Nanobody mutations against Entamoeba actin-related protein 2/3 complex subunit 5

The target is actin-related protein 2/3 complex subunit 5 from Entamoeba.

Target sequence: MGEEAPAVDYSAVVEKHLGICDQVIKGGMSIEEGLKEMLDVIPLGCKDTGILEKNAEAILSVLASVKEVKESYISTLSVEEQSWLMMYVYKGLGASENKEATIVPPAQIMFKWFNAIYKVGGDGCVMRAVSRRKAL

Starting nanobody, numbered sequentially along the chain: QLQLVESGGGLVQAGGSMRLSCAASRNIFGLLMGWHRQAPGKQRELVAKIYLDTTLYADSVKGRFTISRDNTKNTVYLQMNSLKVEDTAVYYCAAEDLDLDEDYWGQGTQVTVSS

Predicted structure:
């Protein structure tokens, strides 16, 4: 019986992202840097709902922590990272329907992020996010 | 300055359907549009929002109500199906300019659902 190849350590990814979230909220890391770091590695392929929801909590907590959403928060992200961010915004908008959610961010803040992402990424970013209906 | 005018309200029997319209005085593209309602003796509550093609619904109306918009007519709609007595309220159209943090409200239209 062969040992399976090491899977991606999704728990370690989430722990890193929770630490980044803490640093951003405490002012030890900028929003731009925090989002870039968290979106560089996302738990694609993870089937553990608890891990997925904790990762979403880290990202959504950072998004909910700002009063003003600046386009610069988006423009430093790659096209692919902008699409992942939009998917998390969709997840935040649906959080009240999600029994597994650990955070229900204010819808007003989520729409402000949507607006900023749309202004930078355009219709293409929205279409990529919609057509890539992955659980994140 | 943005003016919003609701129409389509009235009396409807429980289980029935009704469509509300909200005509805007200028282009609504890029605005966060929505419907709120206020029942007698209650606080105003969110019913639905739409930004571009993305929608959000209150739990109490999911599956029964559909928000949509027609940008060529600067109009937002609320299709209300399977109406319940509890849906009786004044329905308000709202628009939000997310860049300017400005909110606009219509005068409201009465919806009465009889048993």
């Amino acid at each position: 019986m062969g040992e399976e190849a090491p899977a991606v350590d999704y728990s370690a990814v989430v722990e890193k992202h929770l630490g980044i979230c803490d640093q951003v909220i405490k002012g030890g890391m900028s929003i731009e840097e925090g989002l870039k770091e968290m979106l560089d590695v996302i738990p694609l392929g993870c089937k553990d709902t608890g891990i997925l929801e904790k990762n979403a909590e880290a990202i959504l907590s950072v998004l909910a922590s700002v009063k003003e959403v600046k386009e610069s928060y988006i423009s430093t992200l790659s096209v692919e990272e902008q699409s992942w961010l939009m998917m998390y915004v969709y997840k935040g908008l649906g959080a009240s329907e999600n029994k597994e959610a650990t955070i229900v961010p204010p819808a007003q803040i989520m729409f402000k992020w949507f607006n900023a992402i749309y202004k930078v990424g355009g219709d293409g970013c929205v279409m990529r996010a919609v057509s890539r209906r992955k659980a994140l | 300055q943005l003016q919003l005018v609701e129409s389509g309200g009235g009396l409807v029997q429980a289980g029935g359907s009704m469509r509300l319209s909200c005509a805007a005085s200028r282009n609504i593209f890029g605005l966060l549009m929505g419907w709120h309602r206020q029942a007698p003796g209650k606080q105003r509550e969110l019913v639905a929002k739409i930004y571009l093609d993305t929608t959000l619904y209150a739990d109490s109306v999911k599956g029964r109500f559909t928000i949509s918009r027609d940008n060529t007519k600067n109009t937002v709609y609320l299709q209300m199906n399977s109406l319940k007595v509890e849906d009786t309220a004044v329905y308000y159209c709202a628009a939000e300019d997310l860049d300017l943090d400005e909110d606009y409200w219509g005068q409201g239209t009465q919806v009465t659902v009889s048993s």

All structures and outcomes here are computed from predicted models of the interface, not measured.

1. What verdict would you give L to F at binder position 52, in CDR2? Prediction: Favourable; modelled binding rises sharply. Both side chains rest against the target's F114 and Y118, but a ring probably fits these aromatic neighbours better. The hydrogen bond to target Y90 also passes from binder T54 to D53, and binder K49 gains one to target Q108. This variant becomes the parent, the design on which further mutations are made.

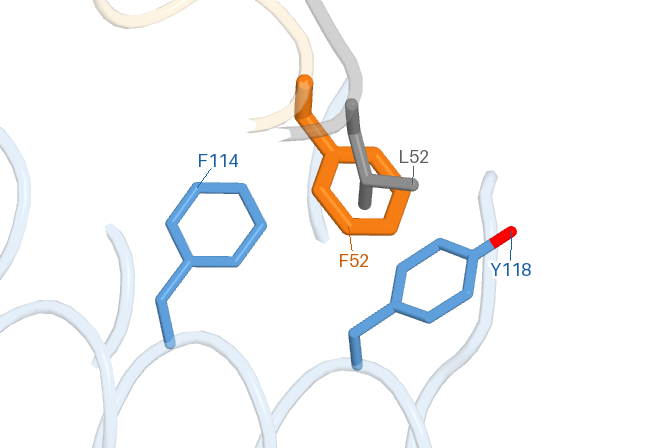
L to F at position 52 beside target F114 and Y118, with the old side chain gray, the new one orange and target residues blue. Only one of the repeated predictions is pictured each time, with dashes for its possible hydrogen bonds; only those that persist from model to model count as bonds in the text.

2. Could T to A at position 54 and L to I at position 56, both in CDR2, cost the binder some grip? Prediction: No, the modelled grip tightens. Binder T54 leans on target L93, whereas A54 only grazes that area; position 56 stays against target F111. Binder K49 now meets F111 too, and framework K62 trades its salt bridge with target E97 for a hydrogen bond to S96. The loop may settle more comfortably, though neither mutation can be credited alone. Both are carried forward.

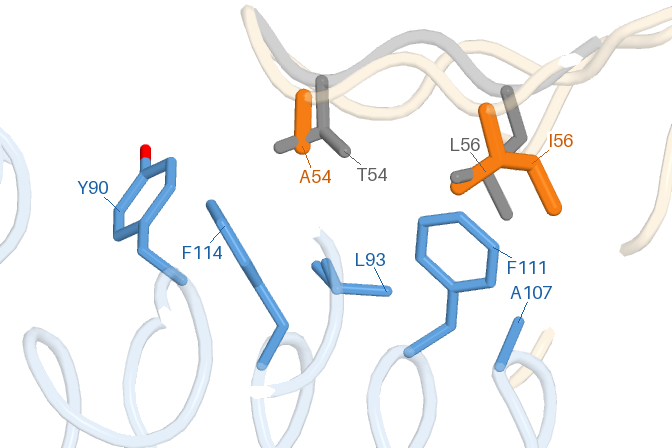
T to A at position 54 and L to I at position 56, with target Y90, L93, A107, F111 and F114.

3. Is it true that F to N at position 52 would leave binding unaffected? Prediction: No, binding is expected to drop steeply. The parent's ring lies against target F114 and Y118, while the variant cannot be placed reliably. A small polar amide is probably a poor partner for this aromatic patch. The parent stays.

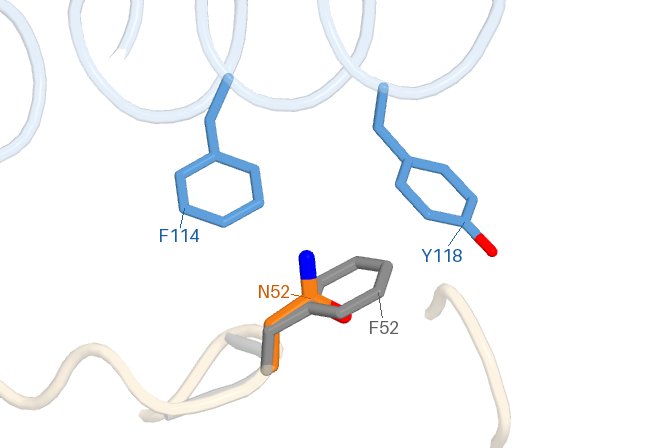
F to N at position 52, laid onto the parent's pose, with target F114 and Y118.

4. Does F to W at position 52 give tighter, looser or the same binding? Prediction: Much looser in the model. Tryptophan keeps the contacts with target F114 and Y118 and reaches D123, V126 and M127 as well. These added contacts do not explain the loss, though the larger ring may fit awkwardly. The parent keeps F52.

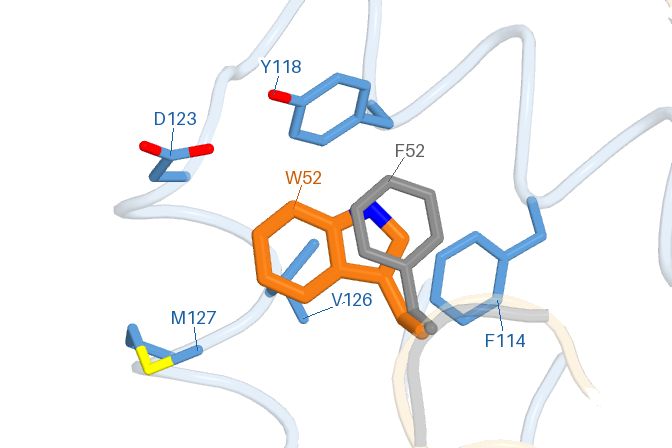
F to W at position 52, with target F114, Y118, D123, V126 and M127.

5. Is a variant with Y to F at position 51 and F to G at position 52 a poorer binder than the parent? Prediction: Yes, it is computed to be far poorer. In CDR2, F51 still meets target F111, F114 and N115 but lacks tyrosine's hydrogen bond to N115. G52 makes no lasting contact, and binder L98 loses its backbone hydrogen bond to target K112. Removing the ring at 52 is a plausible cause, but this step does not isolate it. Neither mutation is kept.

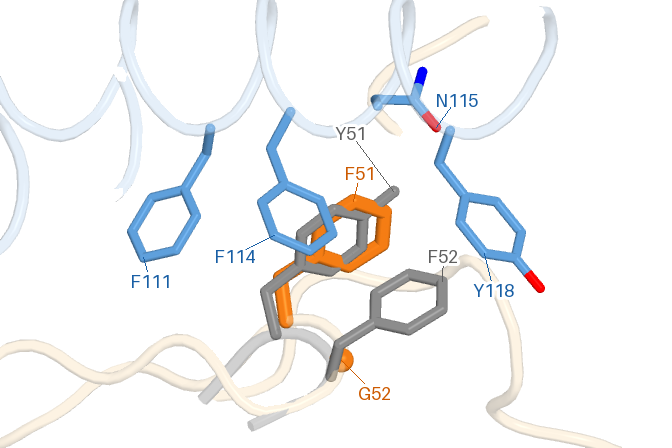
Y to F at position 51 and F to G at position 52, with target F111, F114, N115 and Y118.

6. Is F to G at position 52, with D to W at position 99, a help, a hindrance or neither? Prediction: A major hindrance, with no dependable bound arrangement. Glycine removes the ring facing target F114 and Y118. Tryptophan replaces the CDR3 acid that hydrogen bonds to target N115 and forms a salt bridge with K119. Either loss could matter, and the parent stands.

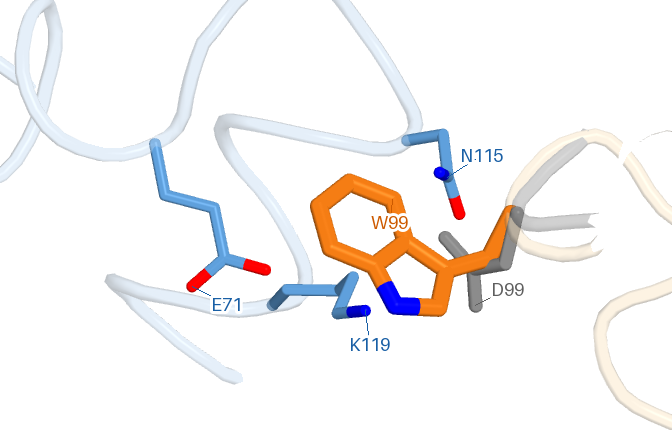
D to W at position 99, laid onto the parent's pose, with target E71, N115 and K119.

7. How would you judge D to E at position 101, in CDR3? Prediction: Neutral; computed binding is about flat. Binder D101 forms a salt bridge with target K112, whereas the longer E101 finds no steady partner. Binder L98 also loses touch with K112, which suggests that these contacts contribute little overall. The parent keeps D101.

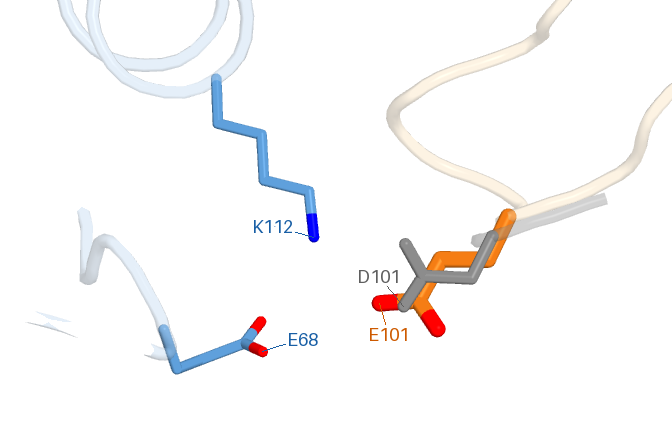
D to E at position 101, with target E68 and K112.

8. Could Y to H at position 51, with E to L at position 96, weaken the binder's hold? Prediction: Yes, the modelled hold loosens greatly, and no reliable complex emerges. Histidine offers a smaller, more polar ring where tyrosine meets target F111, F114 and N115. In CDR3, leucine's side chain cannot reproduce the hydrogen bond from E96 to target Q108. The two effects cannot be separated, and both mutations are dropped.

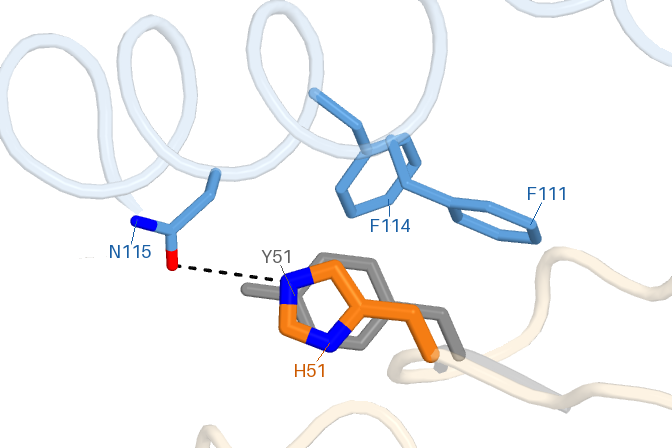
Y to H at position 51, with target F111, F114 and N115.

9. Would Y to F at position 51 and L to T at position 100 leave binding unchanged? Prediction: No, binding is expected to rise. F51 stays against target F111, F114 and N115 without the hydrogen bond to N115, so the hydroxyl appears dispensable. CDR3 position 100 has no stable target contact before or after, and binder A54 settles against target Y90. The contacts do not reveal which mutation brings the gain. Both enter the new parent.

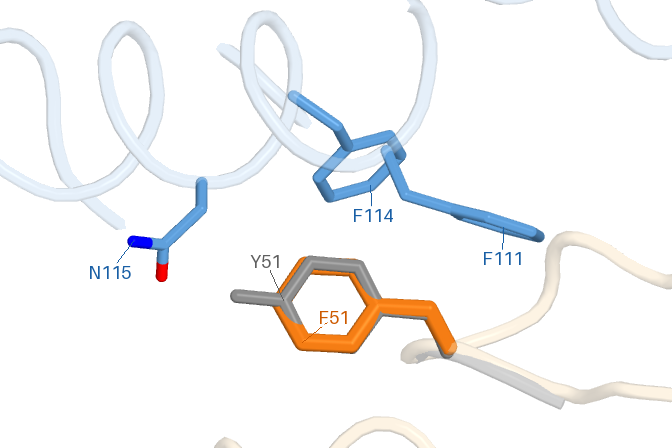
Y to F at position 51, with target F111, F114 and N115.

10. Is binding tighter, looser or the same with A to I at position 54 and D to K at position 99? Prediction: Far looser, with no trustworthy placement in the model. Isoleucine adds bulk where alanine touches target Y90. Lysine puts a positive charge where aspartate pairs with target K119. Crowding, repulsion or both may be responsible. The parent is unchanged.

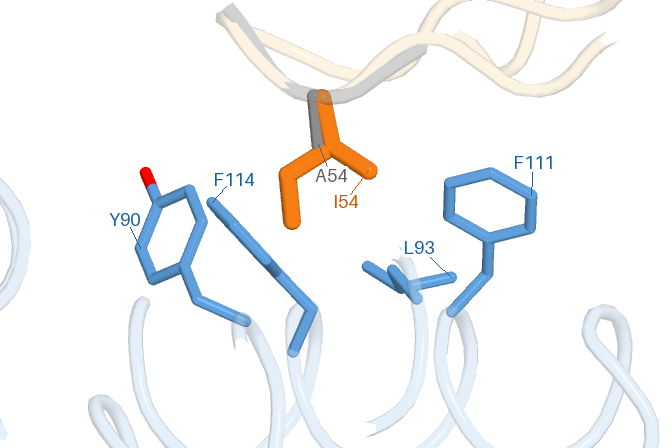
A to I at position 54, laid onto the parent's pose, with target Y90, L93, F111 and F114.

11. Does F to D at position 51 make a poorer binder than the parent? Prediction: Yes, a far poorer one in the model. Aspartate still touches target F111 and F114 but not N115, and binder D99 loses its hydrogen bond to N115. Holding a charge against two nonpolar rings is probably costly. F51 stays in the parent.

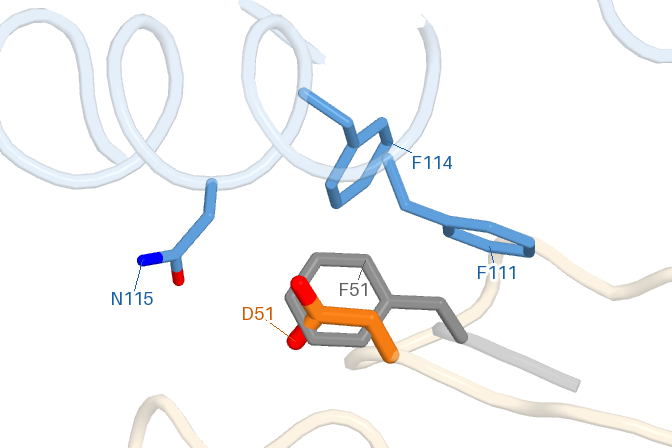
F to D at position 51, with target F111, F114 and N115.

12. Would you call D to L at position 53, in CDR2, a help, a hindrance or neither? Prediction: A large hindrance to computed binding. Aspartate sits against target Y90 and hydrogen bonds to it, while leucine only brushes Y90 and V130. Binder I56 also parts from target A107. The polar link may help to position the loop, and the parent retains it.

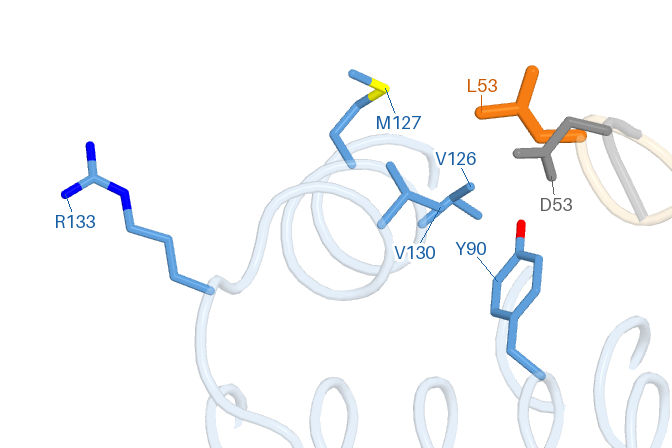
D to L at position 53, with target Y90, V126, M127, V130 and R133.

13. What is your verdict on F to L at position 51? Prediction: Unfavourable; modelled binding goes down. Leucine preserves the contacts with target F111 and F114 but no longer reaches N115. Nonpolar character alone seems not to replace a broad, flat ring. The mutation is not kept.

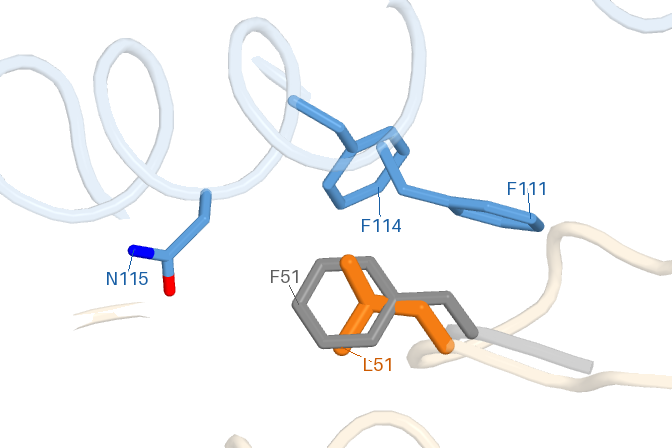
F to L at position 51, with target F111, F114 and N115.

14. Could L to T at position 32 and F to N at position 51 cost the binder some grip? Prediction: Yes, the expected grip loosens severely, and the binder's placement becomes uncertain. In the parent, both L32 of CDR1 and F51 lie against target F111. Smaller polar side chains probably cover that ring poorly, though each mutation's share is unknown. The parent stays.

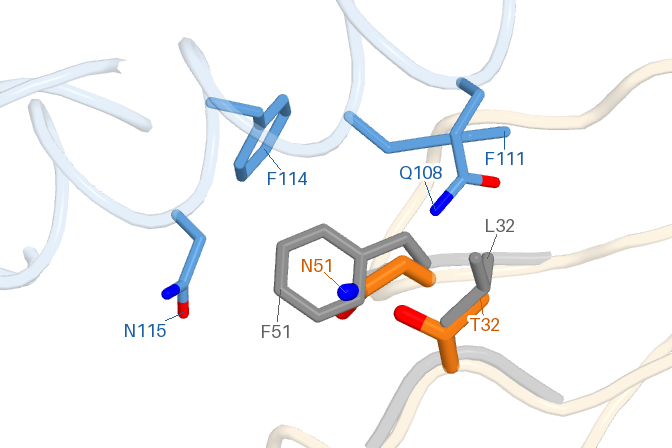
L to T at position 32 and F to N at position 51, laid onto the parent's pose, with target Q108, F111, F114 and N115.

15. Is it true that F to M at position 51 would leave binding unaffected? Prediction: No, computed binding drops. Methionine meets target F111, F114 and N115 just as phenylalanine does, although binder L98 loses its backbone hydrogen bond to target K112. A flexible chain may fit here less snugly than a rigid ring. The parent keeps F51.

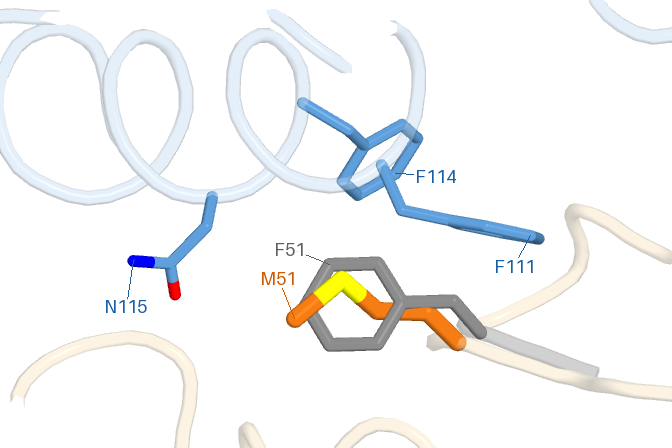
F to M at position 51, with target F111, F114 and N115.

16. Do L to I at position 32 and D to L at position 53 give tighter, looser or the same binding? Prediction: Much looser, with no convincing modelled complex. Isoleucine reshapes a side chain that touches target F111, and leucine removes the group that hydrogen bonds to target Y90. Step 12 suggests that the mutation at 53 could suffice, leaving the effect of I32 unknown. Neither is carried forward.

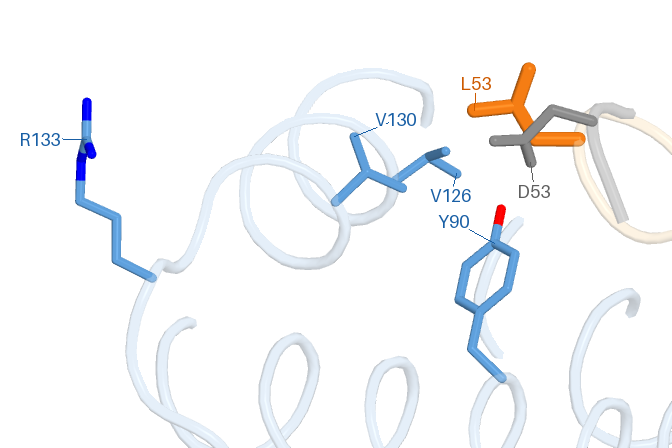
D to L at position 53, with target Y90, V126, V130 and R133.

17. Is a variant with F to I at position 29 and L to E at position 98 a poorer binder than the parent? Prediction: Yes, it is expected to be far poorer. In CDR1, F29 skims target Y118, while I29 has no lasting contact. In CDR3, E98 gains a salt bridge with target K112 but gives up leucine's contact with F111. Binder K49 also loses its hydrogen bond to target Q108. The new charge pair may not repay the lost packing, though neither mutation is tested alone. The parent stands.

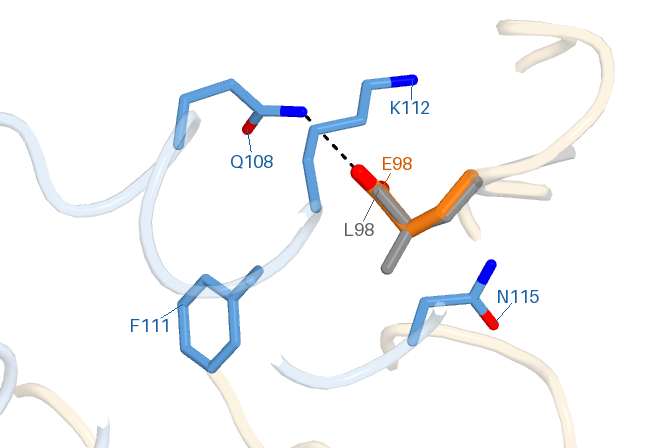
L to E at position 98, with target Q108, F111, K112 and N115.

18. Are F to L at position 52 and A to I at position 54 together a help, a hindrance or neither? Prediction: A strong hindrance to modelled binding. L52 still meets target F114 and Y118, and I54 extends from target Y90 to L93, F111 and F114. However, binder I56, L98 and D99 each lose an interaction, with target A107, K112 and K119 respectively. Reversing step 1 probably hurts, and bulk at 54 may shift the binder. Neither mutation is kept.

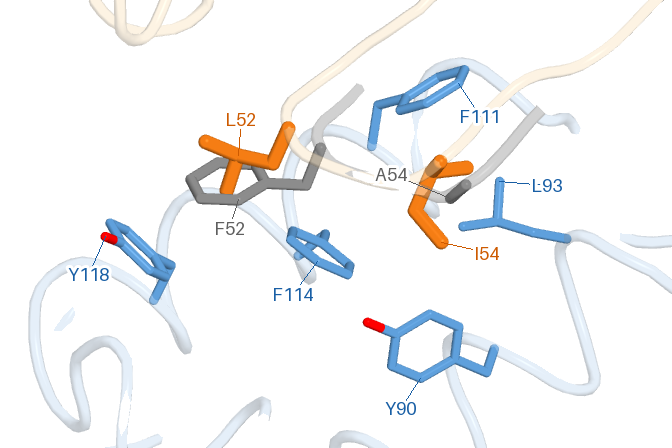
F to L at position 52 and A to I at position 54, with target Y90, L93, F111, F114 and Y118.

The best design overall comes from step 9 and carries F51, F52, A54, I56 and T100. Its interface is modelled with confidence, and it is predicted to bind far better than the start.

Final sequence: QLQLVESGGGLVQAGGSMRLSCAASRNIFGLLMGWHRQAPGKQRELVAKIFFDATIYADSVKGRFTISRDNTKNTVYLQMNSLKVEDTAVYYCAAEDLDTDEDYWGQGTQVTVSS

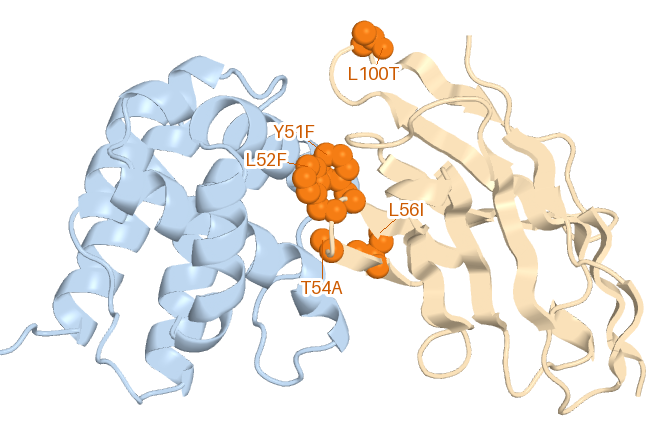
The whole final complex, with the target pale blue, the binder pale orange and side chains that differ from the start as orange spheres.

The predictions favour a binder that covers the target's helical aromatic patch of F111, F114 and Y118 with phenylalanines at CDR2 positions 51 and 52. They also favour binder D53 as a hydrogen bond partner for target Y90. Evidence from paired mutations supports a small residue at binder position 54, nonpolar L32, I56 and L98 against target F111, and acids at binder positions 96 and 99 for target Q108 and K119 respectively. Binder position 101 accepts either acid.

The predictions disfavour aliphatic or acidic replacements at binder position 51, smaller or bulkier side chains at 52, and leucine at 53. On this surface, a matching shape appears to matter more than touching extra residues or adding a salt bridge.